A proline on an exposed loop is the landmark of this site on lactoylglutathione lyase from Alphaproteobacteria. Flanked by two isoleucines, it forms a nonpolar ridge around which the starting design, a helical minibinder of 86 residues, gathers several side chains.

Target sequence: MKPRLRHIALRVKDLEASATFYESVFGFERVGREEIPIGAAVYLSDGVINLALLNYYGQEGAASEGAADTAGTDHFGVQVDDIDAMREVIESSGGTFYFDLGDTRKGNFERKFKDPDGIVFDISHHGWLGTDSRRTEGESQ

Starting binder: PTAESLVDAYLKQYGAIDSKHKAGEITEDEFMDASSALHEEYMAIFVAHKELFVAMKYKDLKKMFLDVAESYGVEGENLFENFFGF

Co-folded model of the target and the binder:
């Protein structure tokens, strides 16, 4: 299948306020939450796209080096069928491997890159919570 | 505890699991199970002590983690981001 944009991450100042905003304005649903030692995330979705809201507790993260405690677009993610083949395409096209965010976190896997301008993006073969790739097959809605 | 002492405790145990796997003493499945269980345990510990990690600049935290990983013969970059990335 063709690669599909399925994930957008935003750095926000107030997780609950931002989540309430997107729920109220667009009817997005909360599909998960996560905490790491230097930040927290609220995951929203419209059933197709996972919108991650991130707050790094005043720190910077891997996609915001030099821009601690800022709001803005953090990174995005593309679902692909073959992450190893796609890595070869990315690297031959001017992208740079950054790191893997492995499957030790609830079975999620993201392989992270920088584009030629230093913009961080992910690829994943499993997809993201709330997206059409993570639905149980055969469920009626 | 300090941020470094908690990181050292994790990487010492991970290093032991990694060494057994490289030596053929445990299977790939056993390695994945043990390393995932250890990650879950230490994620809970690190989050419970988040004030220690937030107090460090990101660059210093990453350097400390990678230096400790190197001292145990462990590749640290993906492990670091599994705790401190989104």
């Amino acid at each position: 299948m063709k690669p599909r944009l399925r994930h957008i991450a935003l750095r926000v100042k107030d997780l609950e306020a931002s989540a309430t905003f997107y729920e109220s304005v667009f009817g997005f649903e909360r599909v998960g939450r996560e905490e790491i030692p230097i930040g927290a995330a609220v995951y929203l979705s419209d059933g197709v796209i996972n919108l991650a809201l991130l707050n790094y507790y005043g720190q910077e993260g891997a996609a915001s080096e030099g821009a601690a405690d800022t709001a803005g677009t953090d990174h995005f993610g593309v679902q692909v069928d073959d992450i190893d083949a796609m890595r070869e395409v990315i690297e031959s096209s001017g992208g740079t491997f950054y790191f893997d965010l492995g499957d030790t976190r609830k079975g999620n896997f993201e392989r992270k890159f920088k584009d030629p301008d230093g913009i961080v993006f992910d690829i994943s073969h499993h997809g993201w919570l709330g997206t059409d790739s993570r639905r149980t097959e055969g469920e009626s809605q | 505890p300090t941020a470094e002492s908690l990181v050292d405790a994790y990487l010492k145990q991970y290093g032991a699991i990694d060494s057994k796997h490289k030596a053929g003493e445990i299977t790939e499945d056993e390695f994945m199970d043990a390393s995932s269980a250890l990650h879950e345990e230490y994620m809970a510990i690190f989050v419970a002590h988040k004030e220690l990690f937030v107090a460090m600049k990101y660059k210093d935290l990453k350097k400390m983690f990678l230096d400790v990983a190197e001292s145990y013969g462990v590749e640290g970059e993906n492990l670091f981001e599994n705790f401190f990335g989104f």

All structures and outcomes here are computed predictions, untested by experiment. The ridge is target Ile36, Pro37 and Ile38. Each candidate carries replacements in the binder and is compared with the parent, the best design up to that point.

Q: Binder Glu81, in helix 4, lies against target Phe99. What follows from changing Glu81 to His?

A: The candidate is predicted to bind more tightly and becomes the parent. His81 touches the same residue, so the likely explanation is that a largely neutral ring suits an aromatic neighbour better than a carboxylate does.

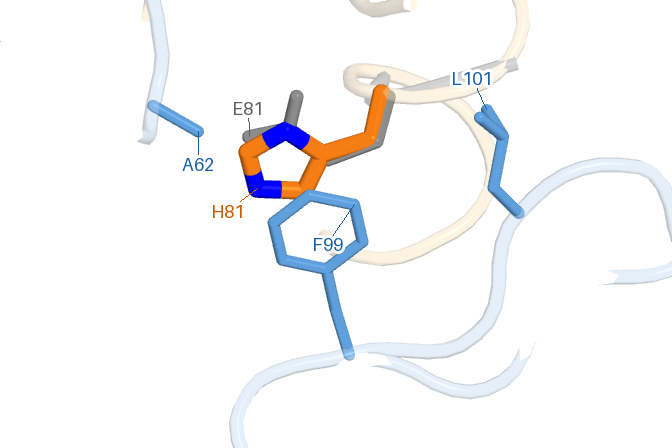
Glu81 to His, with the old side chain in gray, the new one in orange, and target Ala62, Phe99 and Leu101 in blue. The close-ups each come from a single predicted structure, whose polar contacts are dashed; the description keeps to bonds found in a majority of the models.

Q: In binder helix 2, Met32 grazes target Asp103 and Phe46 rests on target Pro37. How does the pair Met32 to Lys and Phe46 to Leu fare?

A: It is predicted to improve binding, and both replacements are carried forward. Lys32 finds no lasting partner, while Leu46 stays on Pro37. Leucine may fit the ridge more comfortably, but its effect cannot be separated from that of the lysine.

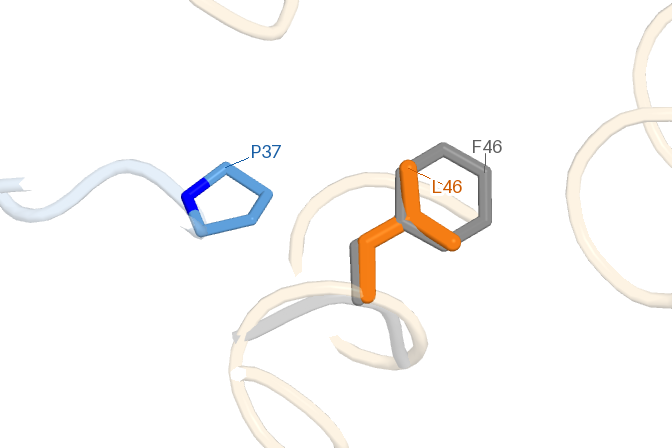
Phe46 to Leu beside target Pro37.

Q: The binder's terminal Phe86 sits in a pocket formed by target Glu34, Ile36, Gly39, Ala40, Ala41, Leu54 and Tyr56, with a backbone hydrogen bond to target Lys112. What does Phe86 to Val do?

A: This candidate is predicted to bind more weakly. Valine keeps the backbone bond and still reaches Ile36, Leu54 and Tyr56, but loses the rest of the pocket. It is probably too small to fill the space the ring occupies.

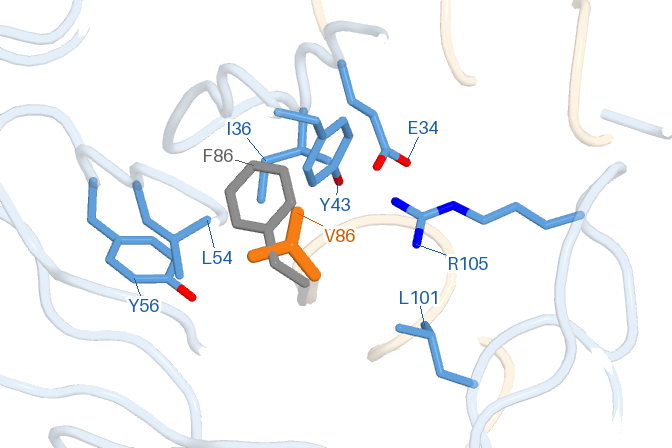
Phe86 to Val among target residues including Glu34, Ile36, Leu54 and Tyr56.

Q: Binder Leu46 contacts target Pro37, and Phe83 in helix 4 only brushes target Ile36 and Pro37. What happens with Leu46 to Ile plus Phe83 to Trp?

A: The combination is predicted to be severely damaging. Both new residues touch Pro37, and contacts even appear elsewhere: binder His39 and Leu79 with target Thr104, and binder Asn82 with the backbone of target Asp103. These contacts do not explain the loss. A branched residue in a helix or a bulky indole might strain the binder's own packing.

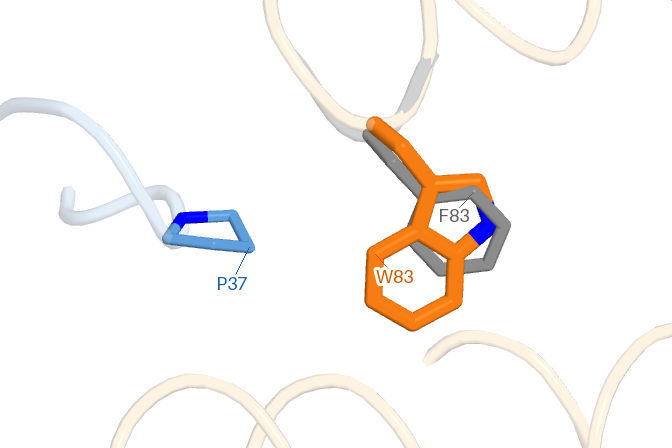
Phe83 to Trp next to target Pro37.

Q: Binder Asn82, in helix 4, hydrogen bonds to the target's Gly102 backbone and Thr104, and through its own backbone to target Arg105. What is the effect of Asn82 to Trp?

A: The replacement is predicted to be tolerated, with about the same binding, and the parent stays. Trp82 keeps the backbone bond and lies along Arg105. The other bonds vanish, as do the contacts of binder His39 with Thr104 and Arg105. Packing of the indole against arginine may offset these losses.

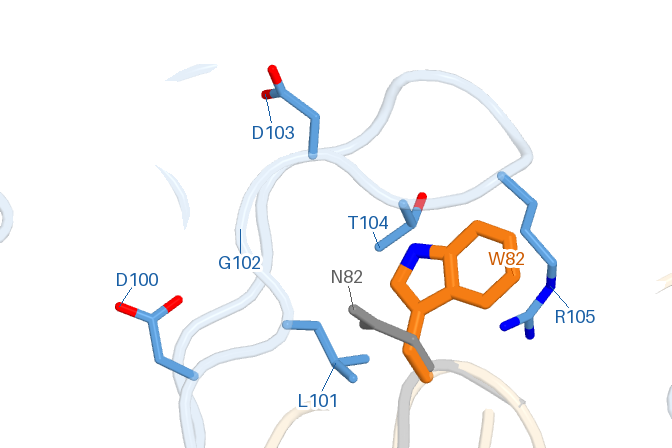
Asn82 to Trp alongside the target stretch from Asp100 to Arg105.

Q: Binder Tyr58, in helix 3, lies against target Ile38, Glu60, Gly61 and Glu65. How does Tyr58 to Lys turn out?

A: It is predicted to impair binding greatly. Lys58 still touches Ile38 and makes hydrogen bonds with target Gln59 and the Glu60 backbone, but it loses Gly61 and Glu65 and forms no salt bridge. Despite its acidic residues, this loop seems to prefer a broad ring to a flexible positive chain.

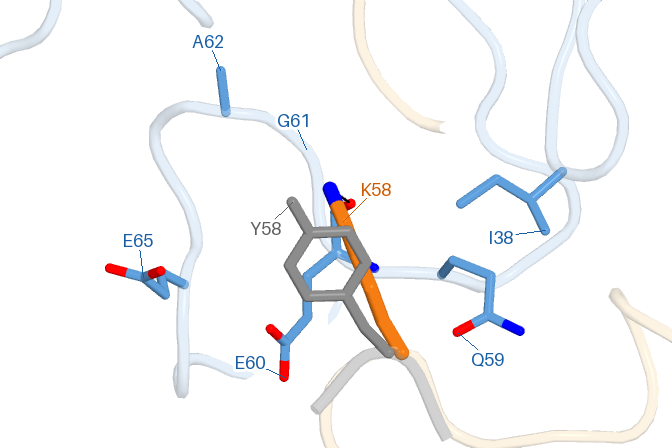
Tyr58 to Lys with target Ile38, Gln59, Glu60, Gly61, Ala62 and Glu65.

Q: Binder Asn78, in helix 4, touches target Asp100 and hydrogen bonds to its backbone, while His81 meets target Phe99. What comes of Asn78 to His together with His81 to Val?

A: The candidate is predicted to bind far more weakly. His78 only skims Asp100 and target Leu101, and the bond is gone. Bonds from binder Val54 to target Gln59 and from binder Asn82 to target Gly102 also disappear. Val81 contacts Phe99 and Leu101, and binder Tyr58 gains target Ala62, but this packing apparently cannot make up for the lost bonds. Either replacement could be responsible.

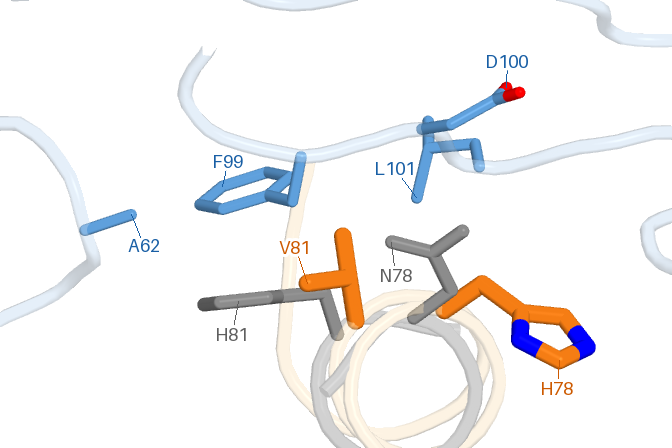
Asn78 to His and His81 to Val near target Ala62, Phe99, Asp100 and Leu101.

Q: Binder Val54, in helix 2, touches target Tyr57 and bonds through its backbone to target Gln59. What if Val54 to Leu is combined with Asn78 to Lys, at the position that holds target Asp100?

A: Together they are predicted to impair binding. Leu54 keeps its partners and adds target Ile38, while Lys78 shifts to target Leu101 and bonds to that backbone. Binder Asn82 loses its bonds to target Gly102 and Thr104, and binder His39 also leaves Thr104. The disturbance along this stretch may outweigh the added packing, though neither replacement is isolated.

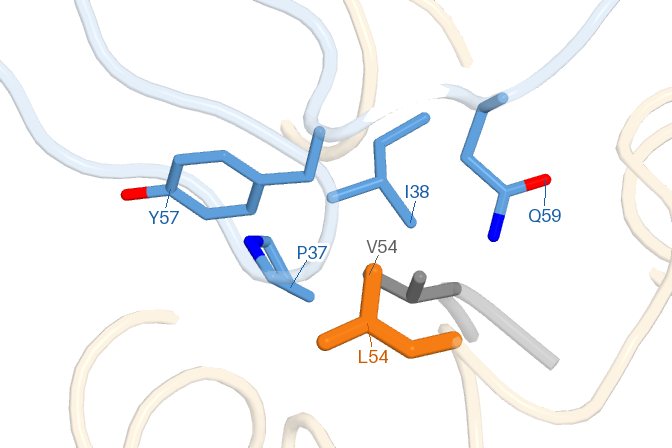
Val54 to Leu amid target Pro37, Ile38, Tyr57 and Gln59.

Q: With binder Asn78 bonded to target Asp100 and His81 against target Phe99, what results from Asn78 to Asp and His81 to Leu?

A: This pair is predicted to be very damaging. Leu81 stays on Phe99, but Asp78 loses the bond and scarcely reaches the target. Aspartate lacks the amide's hydrogen bond donor and may be repelled by Asp100, although the leucine could share the blame. A new salt bridge from binder Lys62 to target Glu65 and a contact from binder Asn82 to target Leu101 do not compensate.

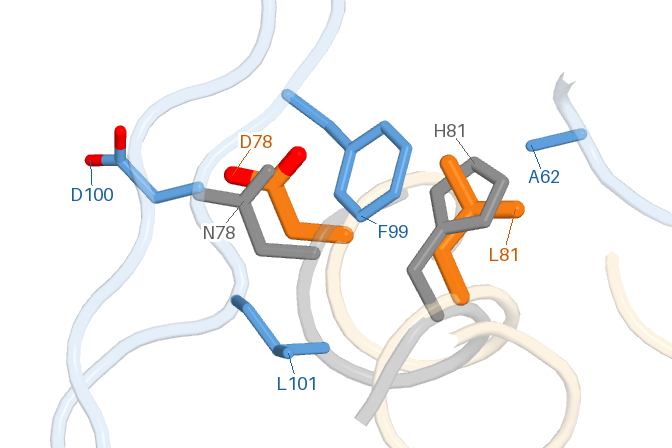
Asn78 to Asp and His81 to Leu with target Ala62, Phe99, Asp100 and Leu101.

Q: Binder Val47, in helix 2, covers target Glu35, Ile36 and Pro37, and Phe86 occupies the pocket beside them. How do Val47 to Lys and Phe86 to Tyr perform?

A: The candidate is predicted to bind more weakly. Both residues keep their packing partners. Tyr86 gains a hydrogen bond to the backbone of target Ala40 but loses the one to target Lys112. Accommodating the hydroxyl may shift the binder's terminus, or the charge of Lys47 may sit poorly on the ridge.

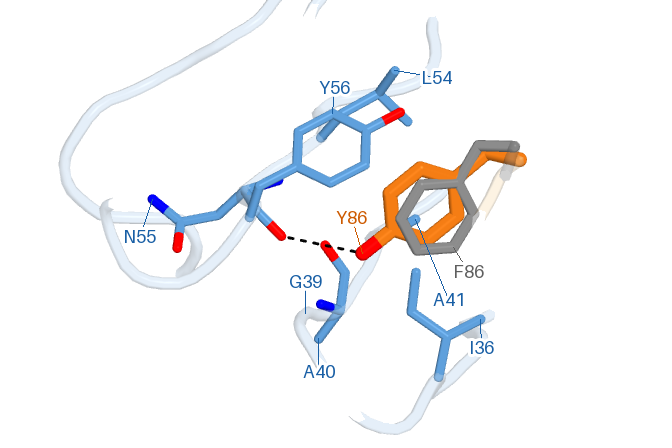
Phe86 to Tyr with target residues including Ile36, Ala40, Leu54 and Tyr56.

Q: Binder Lys50, in helix 2, forms a salt bridge with target Glu35 and touches target Pro37. What does Lys50 to Gln do when joined by Phe86 to Ile in the pocket?

A: The two are predicted to impair binding. Gln50 trades the salt bridge for hydrogen bonds to Glu35 and the target's Ile36 backbone, and adds target Tyr57. Ile86 loses target Glu34, Gly39 and Tyr56, and binder Asn78 no longer packs against target Asp100. An underfilled pocket would agree with the Val86 result, though the missing charge may matter too.

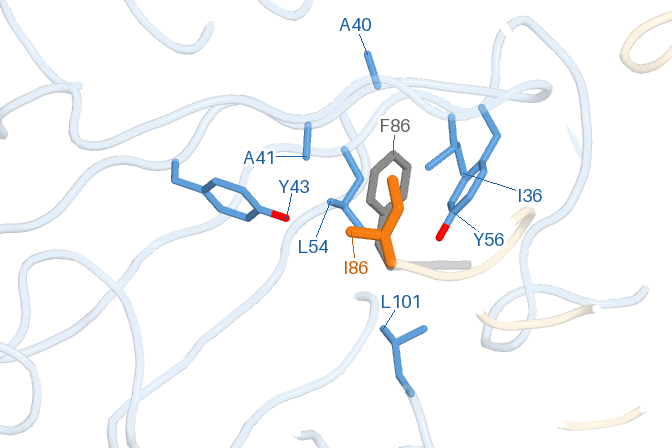
Phe86 to Ile among target residues including Ile36, Ala40, Ala41, Leu54 and Tyr56.

Q: Binder Asn78 bonds to the backbone of target Asp100. What is the outcome of Asn78 to Leu alone?

A: Binding is predicted to be much weaker. Leu78 touches Asp100 and target Leu101 but cannot make the bond. Elsewhere, binder Lys50 gains target Tyr57 and binder His39 loses target Thr104. Since leucine is close to asparagine in size, the polar amide is probably what counts.

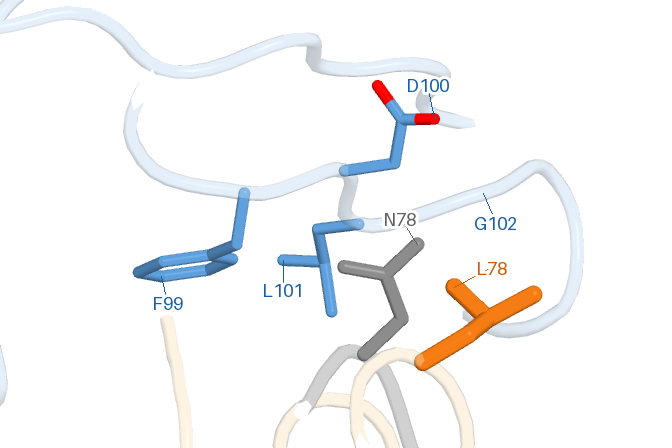
Asn78 to Leu opposite target Phe99, Asp100, Leu101 and Gly102.

Q: Binder Lys32 has no stable partner on the target, and Gly85, in the terminal loop, makes a backbone hydrogen bond to target Arg105. What about Lys32 to Met with Gly85 to Ser?

A: The combination is predicted to be advantageous, and this candidate becomes the parent. The restored Met32 lies against Arg105, while Ser85 gives up the bond and touches target Phe99. Added packing could explain the gain, as could removing a positive charge near the arginine, so neither replacement takes sole credit.

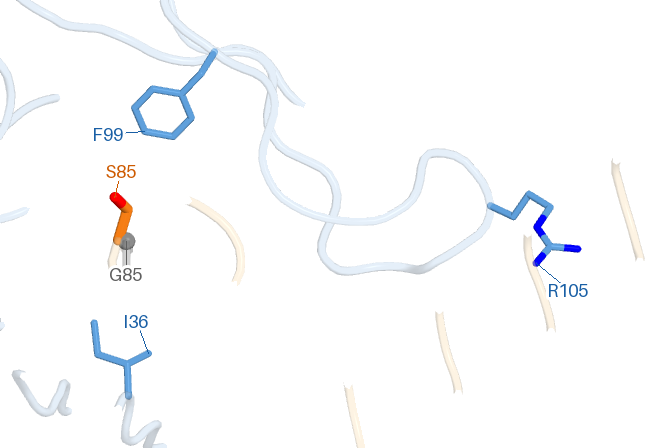
Gly85 to Ser with target Ile36, Phe99 and Arg105.

Q: In binder helix 2, Asp29 makes glancing contact with target Arg105 and Leu46 rests on target Pro37. What follows from Asp29 to Leu and Leu46 to Tyr?

A: The candidate is predicted to bind more weakly than its parent. Both positions keep their contacts, while binder Met43 gains Pro37 and binder Phe53 loses a backbone bond to target Gln59. The larger tyrosine may nudge the helix, but the contacts offer no firm explanation.

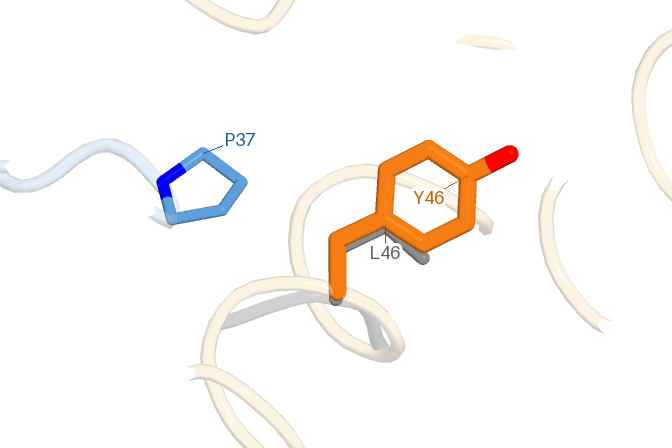
Leu46 to Tyr against target Pro37.

Q: In this parent, binder Asn78 still touches target Asp100 and bonds to its backbone. How does Asn78 to Val fare?

A: It is predicted to be damaging. Val78 hardly reaches Asp100, and the backbone bond from binder Phe53 to target Gln59 is lost. As with leucine, the likely cause is a side chain that cannot supply the hydrogen bond.

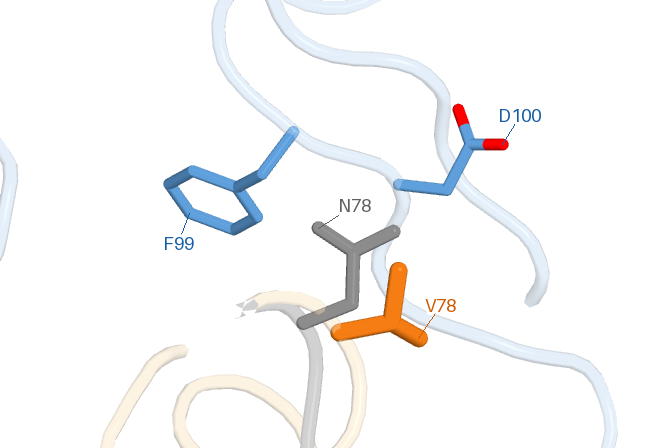
Asn78 to Val near target Phe99 and Asp100.

Q: Binder Ser85 sits against target Phe99. What does Ser85 to Asp do?

A: It is predicted to impair binding severely, even though Asp85 keeps Phe99, reaches target Ala62 and bonds to its backbone. Stripping water from a carboxylate beside an aromatic ring may cost more than the new bond returns.

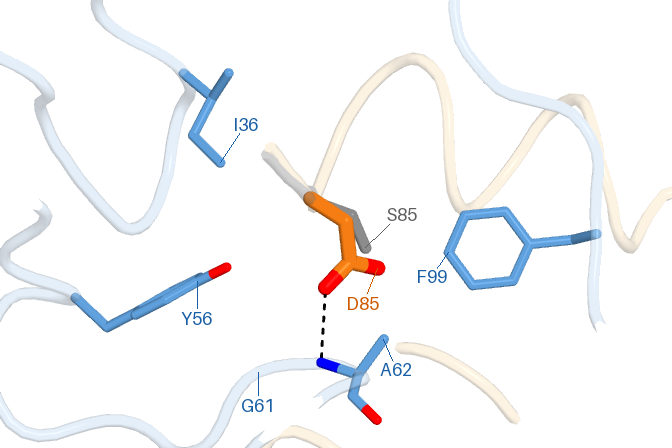
Ser85 to Asp among target Ile36, Tyr56, Gly61, Ala62 and Phe99.

Q: Binder Phe53, in helix 2, touches target Pro37 and bonds through its backbone to target Gln59, while Ser85 contacts target Phe99. What happens with Phe53 to Gln and Ser85 to Ala?

A: This candidate is predicted to bind more weakly. All those contacts persist and binder Met43 adds Pro37, so the contacts leave the result unexplained. Glutamine may cover the proline less well than a ring does, or the serine hydroxyl may be useful.

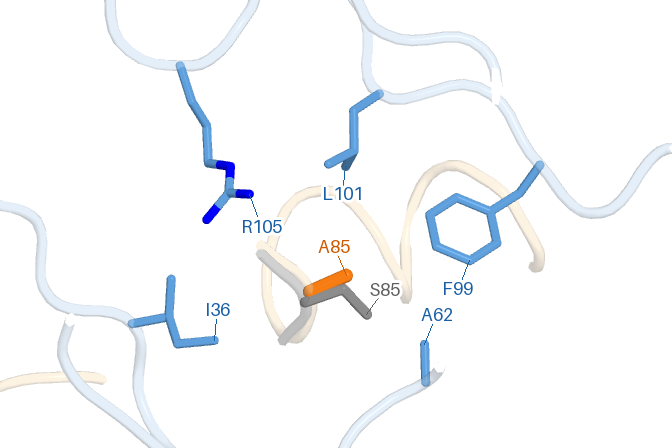
Ser85 to Ala with target Ile36, Ala62, Phe99, Leu101 and Arg105.

The best design overall differs from the start by Phe46 to Leu, Glu81 to His and Gly85 to Ser, with position 32 back at methionine. It is predicted to bind far more tightly than the start, and its interface is modelled with confidence.

Final binder: PTAESLVDAYLKQYGAIDSKHKAGEITEDEFMDASSALHEEYMAILVAHKELFVAMKYKDLKKMFLDVAESYGVEGENLFHNFFSF

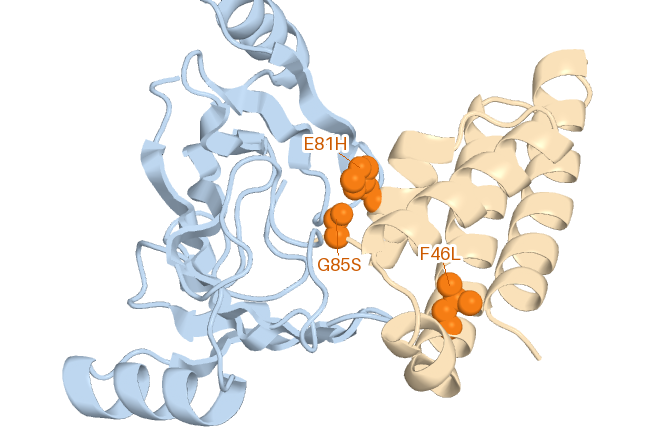
The whole final complex, with the target in pale blue, the binder in pale orange and the side chains that differ from the start as orange spheres.

The predictions favor a binder that surrounds the target's Ile36 to Ile38 ridge with nonpolar side chains, here Met43, Leu46, Val47, Phe53 and Phe84, with binder Lys50 pairing with target Glu35 at the edge. Single replacements make the clearest case for three binder positions: a phenyl ring at 86 to fill the pocket, a broad ring such as tyrosine at 58 against target Ile38, Glu60 and Gly61, and asparagine at 78 to bond to the target's Asp100 backbone. Beside target Phe99, they favor histidine over glutamate at 81 and a small uncharged residue at 85, where serine is favored in company with Met32. Position 82 has room for something much larger.

The predictions argue against acidic side chains next to target Phe99, smaller aliphatic residues in the pocket, lysine at binder position 58 and giving up the amide at 78. Extra contacts are a poor guide on their own, since several candidates gain them and are still predicted to bind more weakly.